Client: The target is a Pseudomonas fimbrial protein: MVQLIKIGPILPGSRLNSTAVAKATSYVHNIFGTPIPDLSANIFLPSINFLVPTCQTRDMNVNLGDIYIGKFQGIGSEAGKQDFDIRLENCPGGFTKILYRLDPINETIDSDKGIIRIDKGSDAAAGIAVRIASRDSKLKLGTQQKIPNYVGEKGTYSIPLTASYYQTGAITPGTANASLEFTIEYQ

The starting antibody Fv, numbered sequentially along each chain, is: VH: QVQLVQSGAEVKKPGASVKVSCKASGYNFDQSFIHWVRQAPGQGLEWMGETGSNDADTTYNEKFKGKATMTRDTSTSTAYMELSSLRSEDTAVYYCTIELTSTSVLYYWGQGTLVTVSS VL: DIVMTQTPLSLSVTPGQPASISCRSSQSSLYELGEIKLEWYLQKPGQSPKLLIYKVSNRASGVPDRFSGSGSGTDFTLKISRVEAEDVGVYYCFQKYKIQLTFGQGTKLEIK

The two are predicted to dock like this:
Amino acid sequence: MVQLIKIGPILPGSRLNSTAVAKATSYVHNIFGTPIPDLSANIFLPSINFLVPTCQTRDMNVNLGDIYIGKFQGIGSEAGKQDFDIRLENCPGGFTKILYRLDPINETIDSDKGIIRIDKGSDAAAGIAVRIASRDSKLKLGTQQKIPNYVGEKGTYSIPLTASYYQTGAITPGTANASLEFTIEYQ
Amino acid sequence: QVQLVQSGAEVKKPGASVKVSCKASGYNFDQSFIHWVRQAPGQGLEWMGETGSNDADTTYNEKFKGKATMTRDTSTSTAYMELSSLRSEDTAVYYCTIELTSTSVLYYWGQGTLVTVSS
Amino acid sequence: DIVMTQTPLSLSVTPGQPASISCRSSQSSLYELGEIKLEWYLQKPGQSPKLLIYKVSNRASGVPDRFSGSGSGTDFTLKISRVEAEDVGVYYCFQKYKIQLTFGQGTKLEIK
Repeated sequence: MVQLIKIGPILPGSRLNSTAVAKATSYVHNIFGTPIPDLSANIFLPSINFLVPTCQTRDMNVNLGDIYIGKFQGIGSEAGKQDFDIRLENCPGGFTKILYRLDPINETIDSDKGIIRIDKGSDAAAGIAVRIASRDSKLKLGTQQKIPNYVGEKGTYSIPLTASYYQTGAITPGTANASLEFTIEYQ
Repeated sequence: QVQLVQSGAEVKKPGASVKVSCKASGYNFDQSFIHWVRQAPGQGLEWMGETGSNDADTTYNEKFKGKATMTRDTSTSTAYMELSSLRSEDTAVYYCTIELTSTSVLYYWGQGTLVTVSS
Repeated sequence: DIVMTQTPLSLSVTPGQPASISCRSSQSSLYELGEIKLEWYLQKPGQSPKLLIYKVSNRASGVPDRFSGSGSGTDFTLKISRVEAEDVGVYYCFQKYKIQLTFGQGTKLEIK
């Protein structure tokens, strides 16, 4: 499960102390093959934002699908790669850049490799994590990145990402859900 | 203490190229945007461009596209700005400066590098 | 392209007297967002530029309160309530709008 939460646009013309929150929730299937969606994203705009339009995003589900344990080649291997985009609509013009940051809801296992811990539960897999990567640049969790192709023009933008299963140890079958926070800063 | 130390002055002939370096210390280089600003003799400041943190997102002032190439090496905390096909009009002091993340202002400045282009 | 026009280009001031520098932009940066990214820098003789004011009116850390910035739309002002000898140098306004980051021509401040 991948979850995205947008936190805090900077409003022009005055200081802003509010935070925009975007939440995305994702599910991945149990690796014994019962297909239960979902990855879903919930985006919550701040209550104080009538001063400035902000980028809008939608609930998002990234379904990695079922995967057999035999697809993994040992600790550090990946399987079940799926491409997805975070689509940002109605982003404001006039800024020199717009920055985003991805933070897992659960613990980060490796911020440089984009590896996040899956949710706990009685049905959760062991020895499995989720890896998030950028398709067009190097992604580091917890670090601000430029929104691709933003040059100060109002419009719609996309952040091209990939999710996959990542082997952290000996695998025990189960569910493998993860969640991410998504933060935007306007500069 | 945050320091930006630039490479020394250069004297070049027209048509040559020059590469100015800017070594940062005491700041989170991975999270910084590095800007380049030029100042021709007796003239004002002119923004040339910026280079980003990861995968070196670079934005040029249109005036300097094709003239300047801005890069960085995170392993050495060093930014570079290369000028090609030098002309006498390229004679200037070139500054590197670090943008503060919270306010995006140009707060830390290098000492400047004089590039002189003469026959 | 955005043009930033400073007036005067040169200013000669008796110590202890006020000084005022104007900066006018050819385009407002209050486009869709309501926030103006207008800054003032001082370059003392033989030194690198140094931030004085950001977001029109906020003093940078360590800047004396005799410096103040104001303005809106396309017209901005830097004021020094009492000029001191250490204030000598060239003052630049700087506007950020989209990917156009533009300095004014500079105003040279001298002591009489």

Consultant: Every structure and binding outcome here is computed, not measured.

Client: Heavy-chain N54 in CDR-H2 hydrogen-bonds to target Q145, while light-chain G34 in CDR-L1 has no steady contact. What happens to affinity with N54Y and G34D?

Consultant: Predicted affinity rises, and this mutant becomes the parent sequence. The pose shifts. Y54 hydrogen-bonds to target D112 and packs against K138, L139 and K140, while D34 meets target P12. Tyrosine's ring plausibly suits the lysines' hydrocarbon stems, though either replacement could drive the gain.

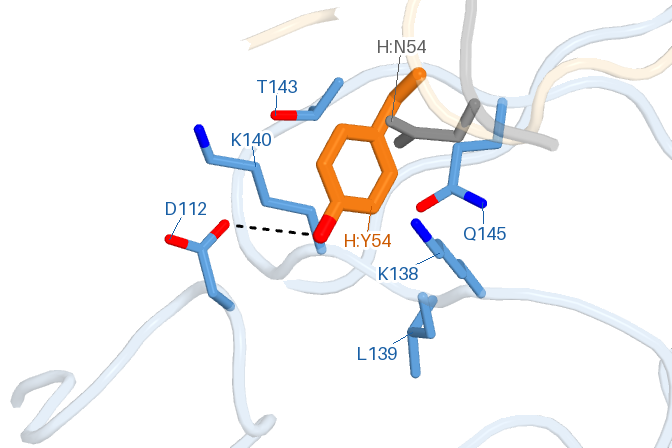
Heavy-chain N54Y near target D112 and K138 to K140, with the old side chain gray, the new one orange and target residues blue. Here and below, any dashes link polar atoms that lie close in one sampled model; the text goes by what most predictions agree on, which may be fewer bonds.

Client: Heavy-chain T101 in CDR-H3 hydrogen-bonds to target Q144 and, through its backbone, Q187. Light-chain Y31 in CDR-L1 has no stable partner. Do T101I and Y31N undermine the parent sequence?

Consultant: No, they are predicted to build on it, and both carry forward. I101 trades the Q144 bond for packing and keeps the backbone bond. N31 settles against target G94 and F95, and light-chain E32 gains a backbone bond with target G93. A closer fit to that loop may contribute.

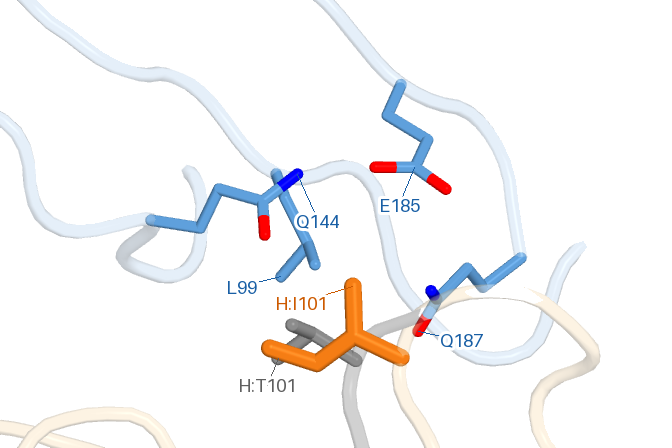
Heavy-chain T101I with target L99, Q144, E185 and Q187.

Client: Heavy-chain D55 grazes target S137, K138 and Q145, and light-chain K37 grazes target Q187. Do D55L and K37M improve complementarity?

Consultant: No, modelled binding worsens sharply, so the parent sequence stays. L55 only brushes target S137, M37 has no lasting contact, and heavy-chain Y54 loses target D112, L139 and Q145. The original charged residues may support their neighbours despite touching little themselves.

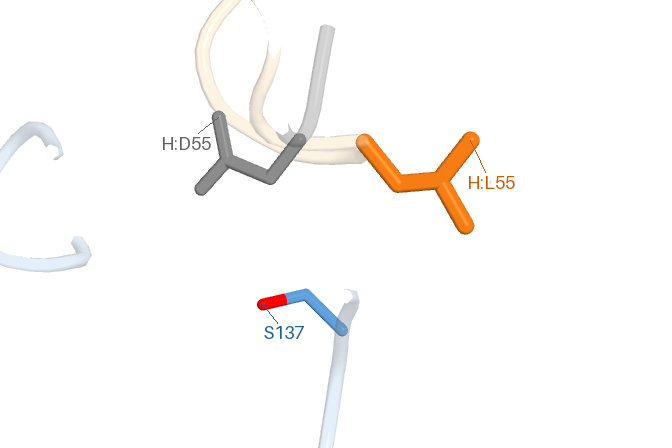
Heavy-chain D55L near target S137, with the old binder overlaid on the new pose.

Client: Light-chain L33 rests on target P53, F95 and Y186, and light-chain I99 in CDR-L3 on target V151. What happens to binding in the L33G, I99L mutant?

Consultant: It likely goes far down, and both are dropped. No reliable pose emerges, so the new contacts are unknown. Glycine presumably leaves a hydrophobic patch uncovered, but I99L may also matter.

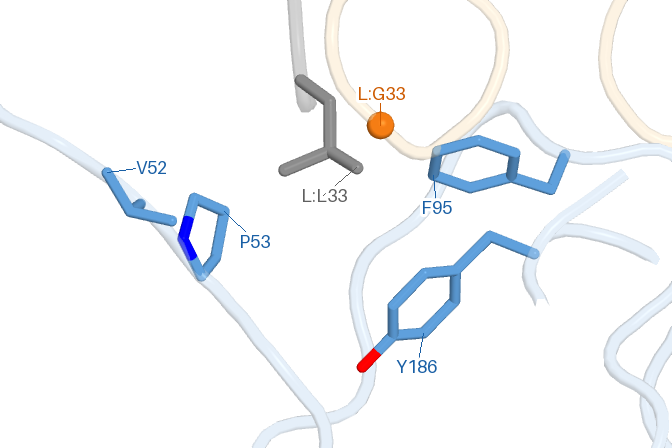
Light-chain L33G, overlaid on the parent sequence's pose, with target V52, P53, F95 and Y186.

Client: Heavy-chain F33 in CDR-H1 packs against target K97, L99 and K146, and heavy-chain S53 hydrogen-bonds to target Q144's backbone. Do F33W and S53E do anything to binding at all?

Consultant: Yes, they are predicted to weaken it greatly, and neither is kept. The complex has no dependable pose. Both side chains grow, so crowding is a reasonable guess.

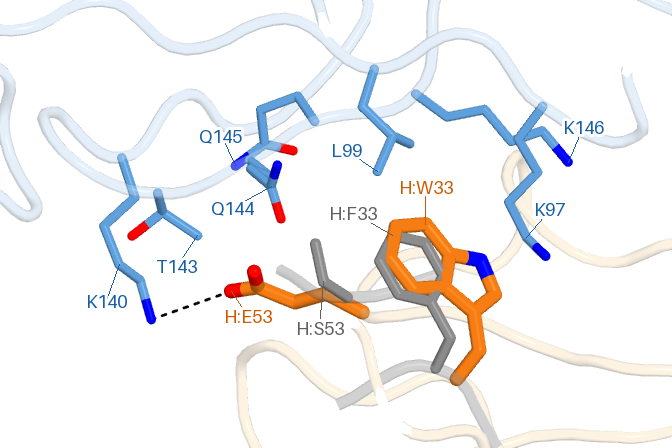
Heavy-chain F33W and S53E with target K97, L99, Q144 and K146.

Client: Heavy-chain I101 contacts target Q144 and Q187. Light-chain K98 salt-bridges to target E153, lies against G94 and G152, and makes backbone bonds to G94 and T96. Does the I101T, K98G mutant enhance binding?

Consultant: No, it reduces predicted binding substantially and is set aside. T101 regains its Q144 hydrogen bond and touches target L99, but G98 keeps only the G94 backbone bond. Losing the lysine's charge and packing probably hurts, though the reversion is not separated from it.

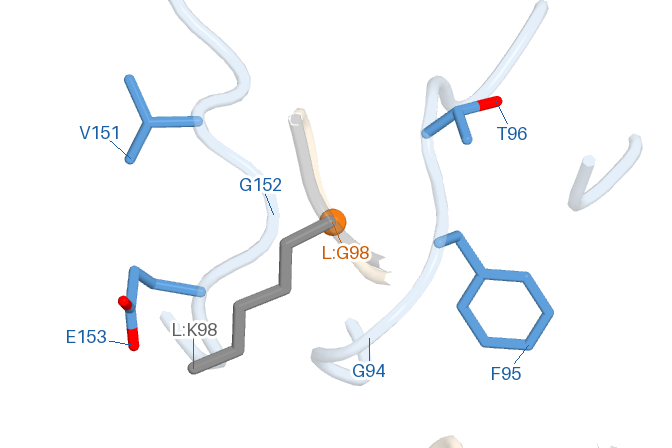
Light-chain K98G with target G94, T96, G152 and E153.

Client: Light-chain E32 touches target P92, G93 and K154, hydrogen-bonding to G93's backbone, and L33 covers target P53, F95 and Y186. What happens to affinity with E32D and L33F?

Consultant: Computed affinity rises, making this the parent sequence. D32 keeps those contacts and adds a salt bridge to K154. F33 keeps leucine's partners and also reaches target P12, V52, T54 and P92. The shorter acid seems better placed, and the broad ring appears to fill the hydrophobic patch more fully.

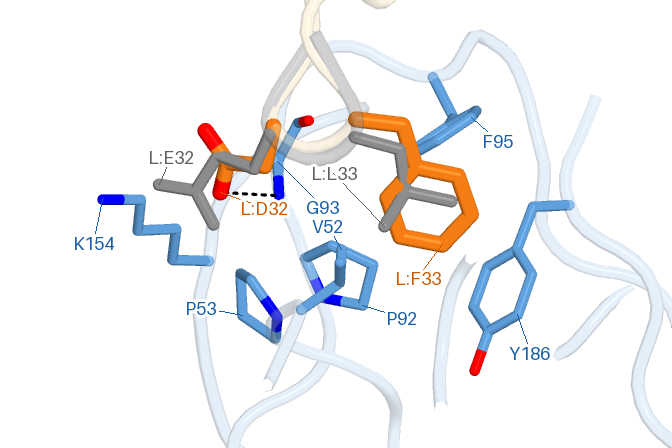
Light-chain E32D and L33F with target V52, P53, F95, K154 and Y186.

Client: Light-chain E35 just skims target F95, and light-chain I99 leans on target V151. Do E35Q and I99V undermine the parent sequence?

Consultant: No, the mutant keeps pace in the predictions, and the parent sequence stands. Q35 still skims F95, and V99 still meets V151. That suggests the charge at 35 and the extra carbon at 99 contribute little.

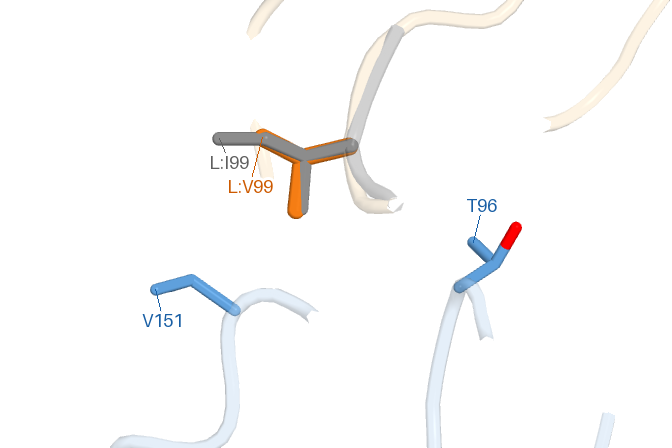
Light-chain I99V with target T96 and V151.

Client: Light-chain D32 pairs with target K154, and light-chain K98 with target E153. Do D32Q and K98R improve complementarity?

Consultant: No, predicted binding worsens, so neither stays. Q32 holds the G93 bonds but loses the salt bridge. R98 keeps its own bridge and adds a hydrogen bond to target G152's backbone, though it packs less on E153. The missing negative charge is the likelier cause.

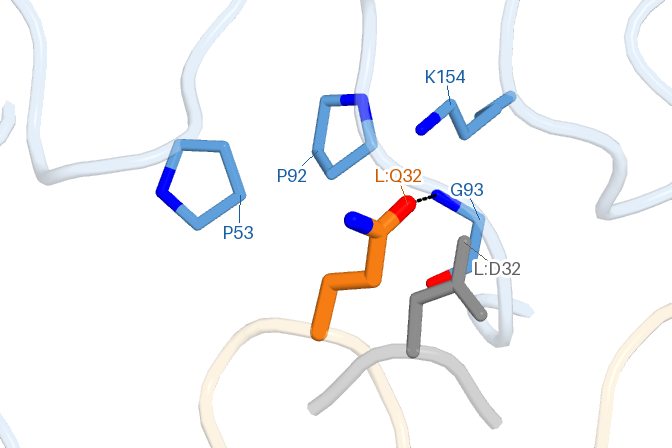
Light-chain D32Q with target P53, P92, G93 and K154.

Client: Heavy-chain D57 packs against target K146 and bonds to it through the backbone. Light-chain Y97 lies on target G94. What happens to binding with D57G and Y97R?

Consultant: It likely drops steeply, and the parent sequence remains. G57 retains only the backbone bond, while R97 still touches G94. Heavy-chain Q31 loses target T143, and light-chain F33 loses target T54. Removing an acid and adding a base may suit this lysine-rich surface poorly.

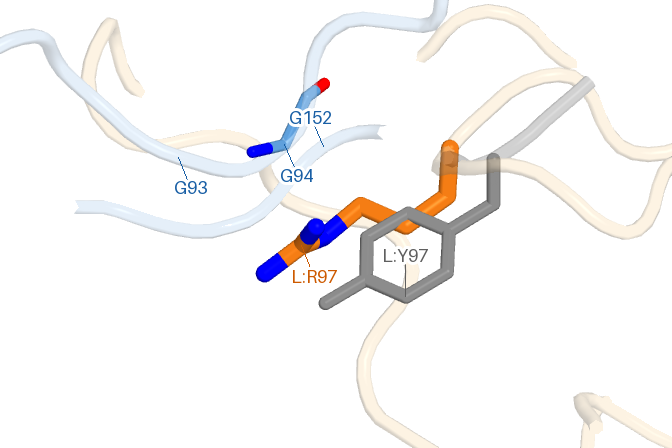
Light-chain Y97R with target G93, G94 and G152.

Client: Heavy-chain D55 lightly touches target S137, K138 and Q145, and light-chain L101 rests on target T96. Does combining D55L with L101P do anything to binding?

Consultant: Yes, it weakens predicted binding severely, leaving no trustworthy pose, and is discarded. Proline may distort CDR-L3. D55L has now accompanied two large losses, which makes it suspect, although it never appears alone.

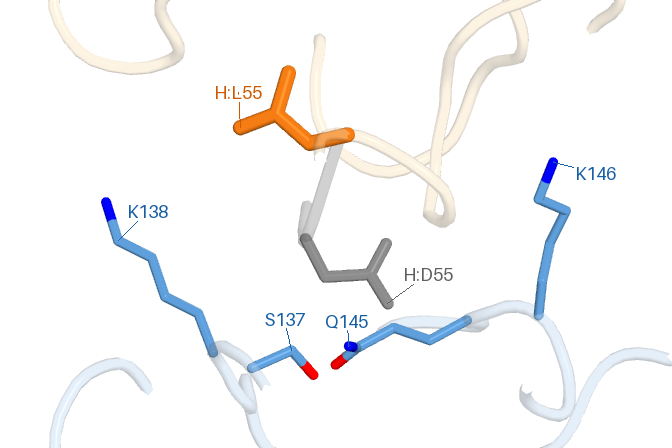
Heavy-chain D55L, overlaid on the parent sequence's pose, with target S137, K138, Q145 and K146.

Client: Heavy-chain Y54 bonds to target D112 and packs on K138 to K140 and Q145. Light-chain D32 bridges to target K154. Does the Y54D, D32N mutant enhance binding?

Consultant: No, modelled binding falls a long way, and it is not retained. D54 makes just a hydrogen bond to K138's backbone, and heavy-chain S53 lets go of target Q144. N32 keeps the G93 bonds but loses K154. Giving up both ring packing and an ion pair probably explains the drop.

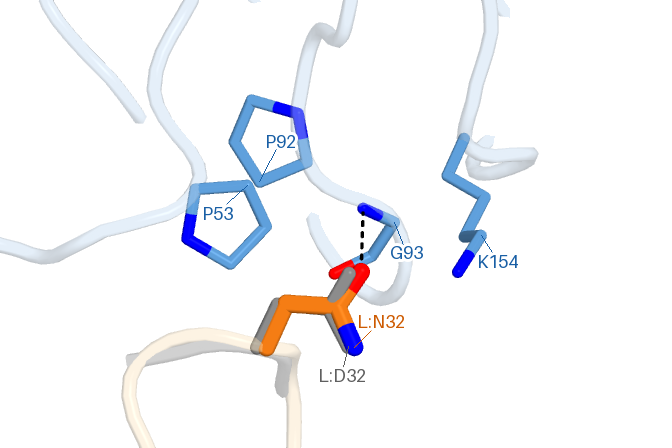
Light-chain D32N with target P53, P92, G93 and K154.

Client: Heavy-chain Y54 has that D112 bond, and light-chain F33 spans the target's patch around P53, F95 and Y186. What happens to affinity with Y54F and F33Y?

Consultant: Expected affinity falls, so the parent sequence holds. F54 keeps the packing but has no hydroxyl for D112. Y33 hydrogen-bonds to target P53's backbone yet loses P12 and T54, and several contacts elsewhere lapse. A hydroxyl seems useful at the first site and may be awkward at the second, but the effects are entangled.

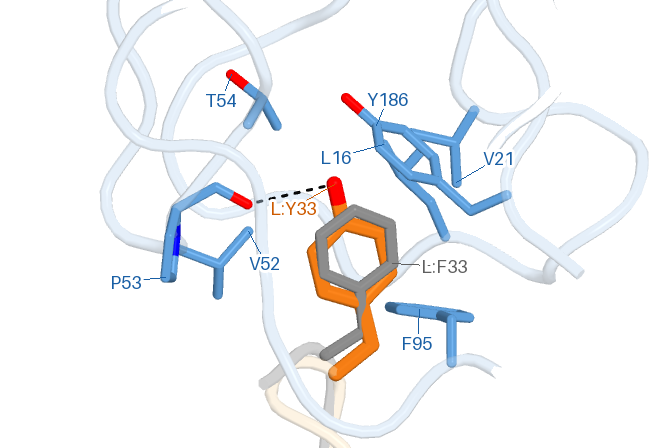
Light-chain F33Y with target V52, P53, T54, F95 and Y186.

Client: Heavy-chain Q31 touches target T143, and light-chain K37 now hydrogen-bonds to target Q187's backbone. Do Q31Y and K37N undermine the parent sequence?

Consultant: Yes, they undermine predicted binding badly and are left out. Y31 keeps T143 and adds a bond to target G142's backbone, but N37 hardly reaches Q187, and heavy-chain I101 loses target Q144. Lysine's length and charge may matter, which would also fit K37M.

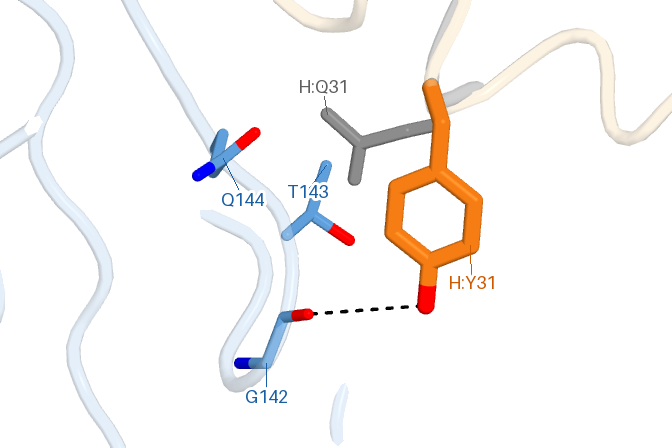
Heavy-chain Q31Y with target G142, T143 and Q144.

Client: Which design comes out best, and what does this target want?

Consultant: The best carries heavy-chain N54Y and T101I with light-chain Y31N, E32D, L33F and G34D. It is predicted to bind far better than the start, with a confidently modelled interface: VH: QVQLVQSGAEVKKPGASVKVSCKASGYNFDQSFIHWVRQAPGQGLEWMGETGSYDADTTYNEKFKGKATMTRDTSTSTAYMELSSLRSEDTAVYYCTIELISTSVLYYWGQGTLVTVSS VL: DIVMTQTPLSLSVTPGQPASISCRSSQSSLNDFDEIKLEWYLQKPGQSPKLLIYKVSNRASGVPDRFSGSGSGTDFTLKISRVEAEDVGVYYCFQKYKIQLTFGQGTKLEIK

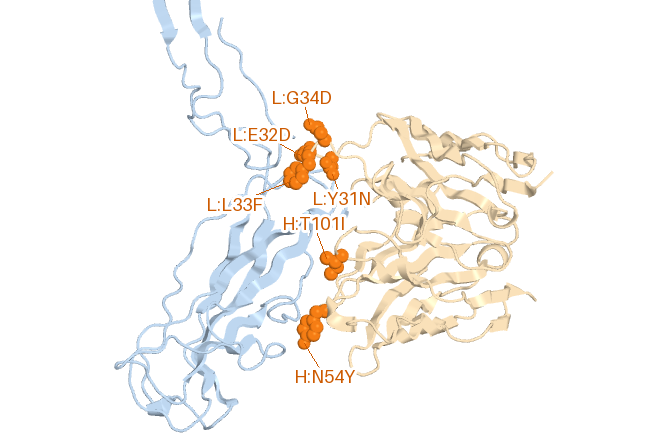
The final complex, with the target pale blue, the binder pale orange and side chains differing from the start as orange spheres.

Consultant: The predictions favor two aromatic anchors: heavy-chain Y54, against target K138 to K140 with its hydroxyl on D112, and light-chain F33, on the patch around target P53, F95 and Y186. They also favor matched charges, with light-chain D32 facing target K154 and light-chain K98 facing target E153. Heavy-chain E50 and E99, never varied, pair with target K97, and E50 also with K146.

Around these, the predictions favor keeping heavy-chain F33, a small S53, the acids D55 and D57, and I101, along with light-chain N31, K37, Y97 and L101. Light-chain 35 appears to accept glutamine, and 99 valine.

They disfavor neutralizing those charges, cutting contacting side chains to glycine, enlarging heavy-chain 33 and 53 together, and proline at light-chain 101. Because replacements always come in pairs, each single-position preference remains an inference.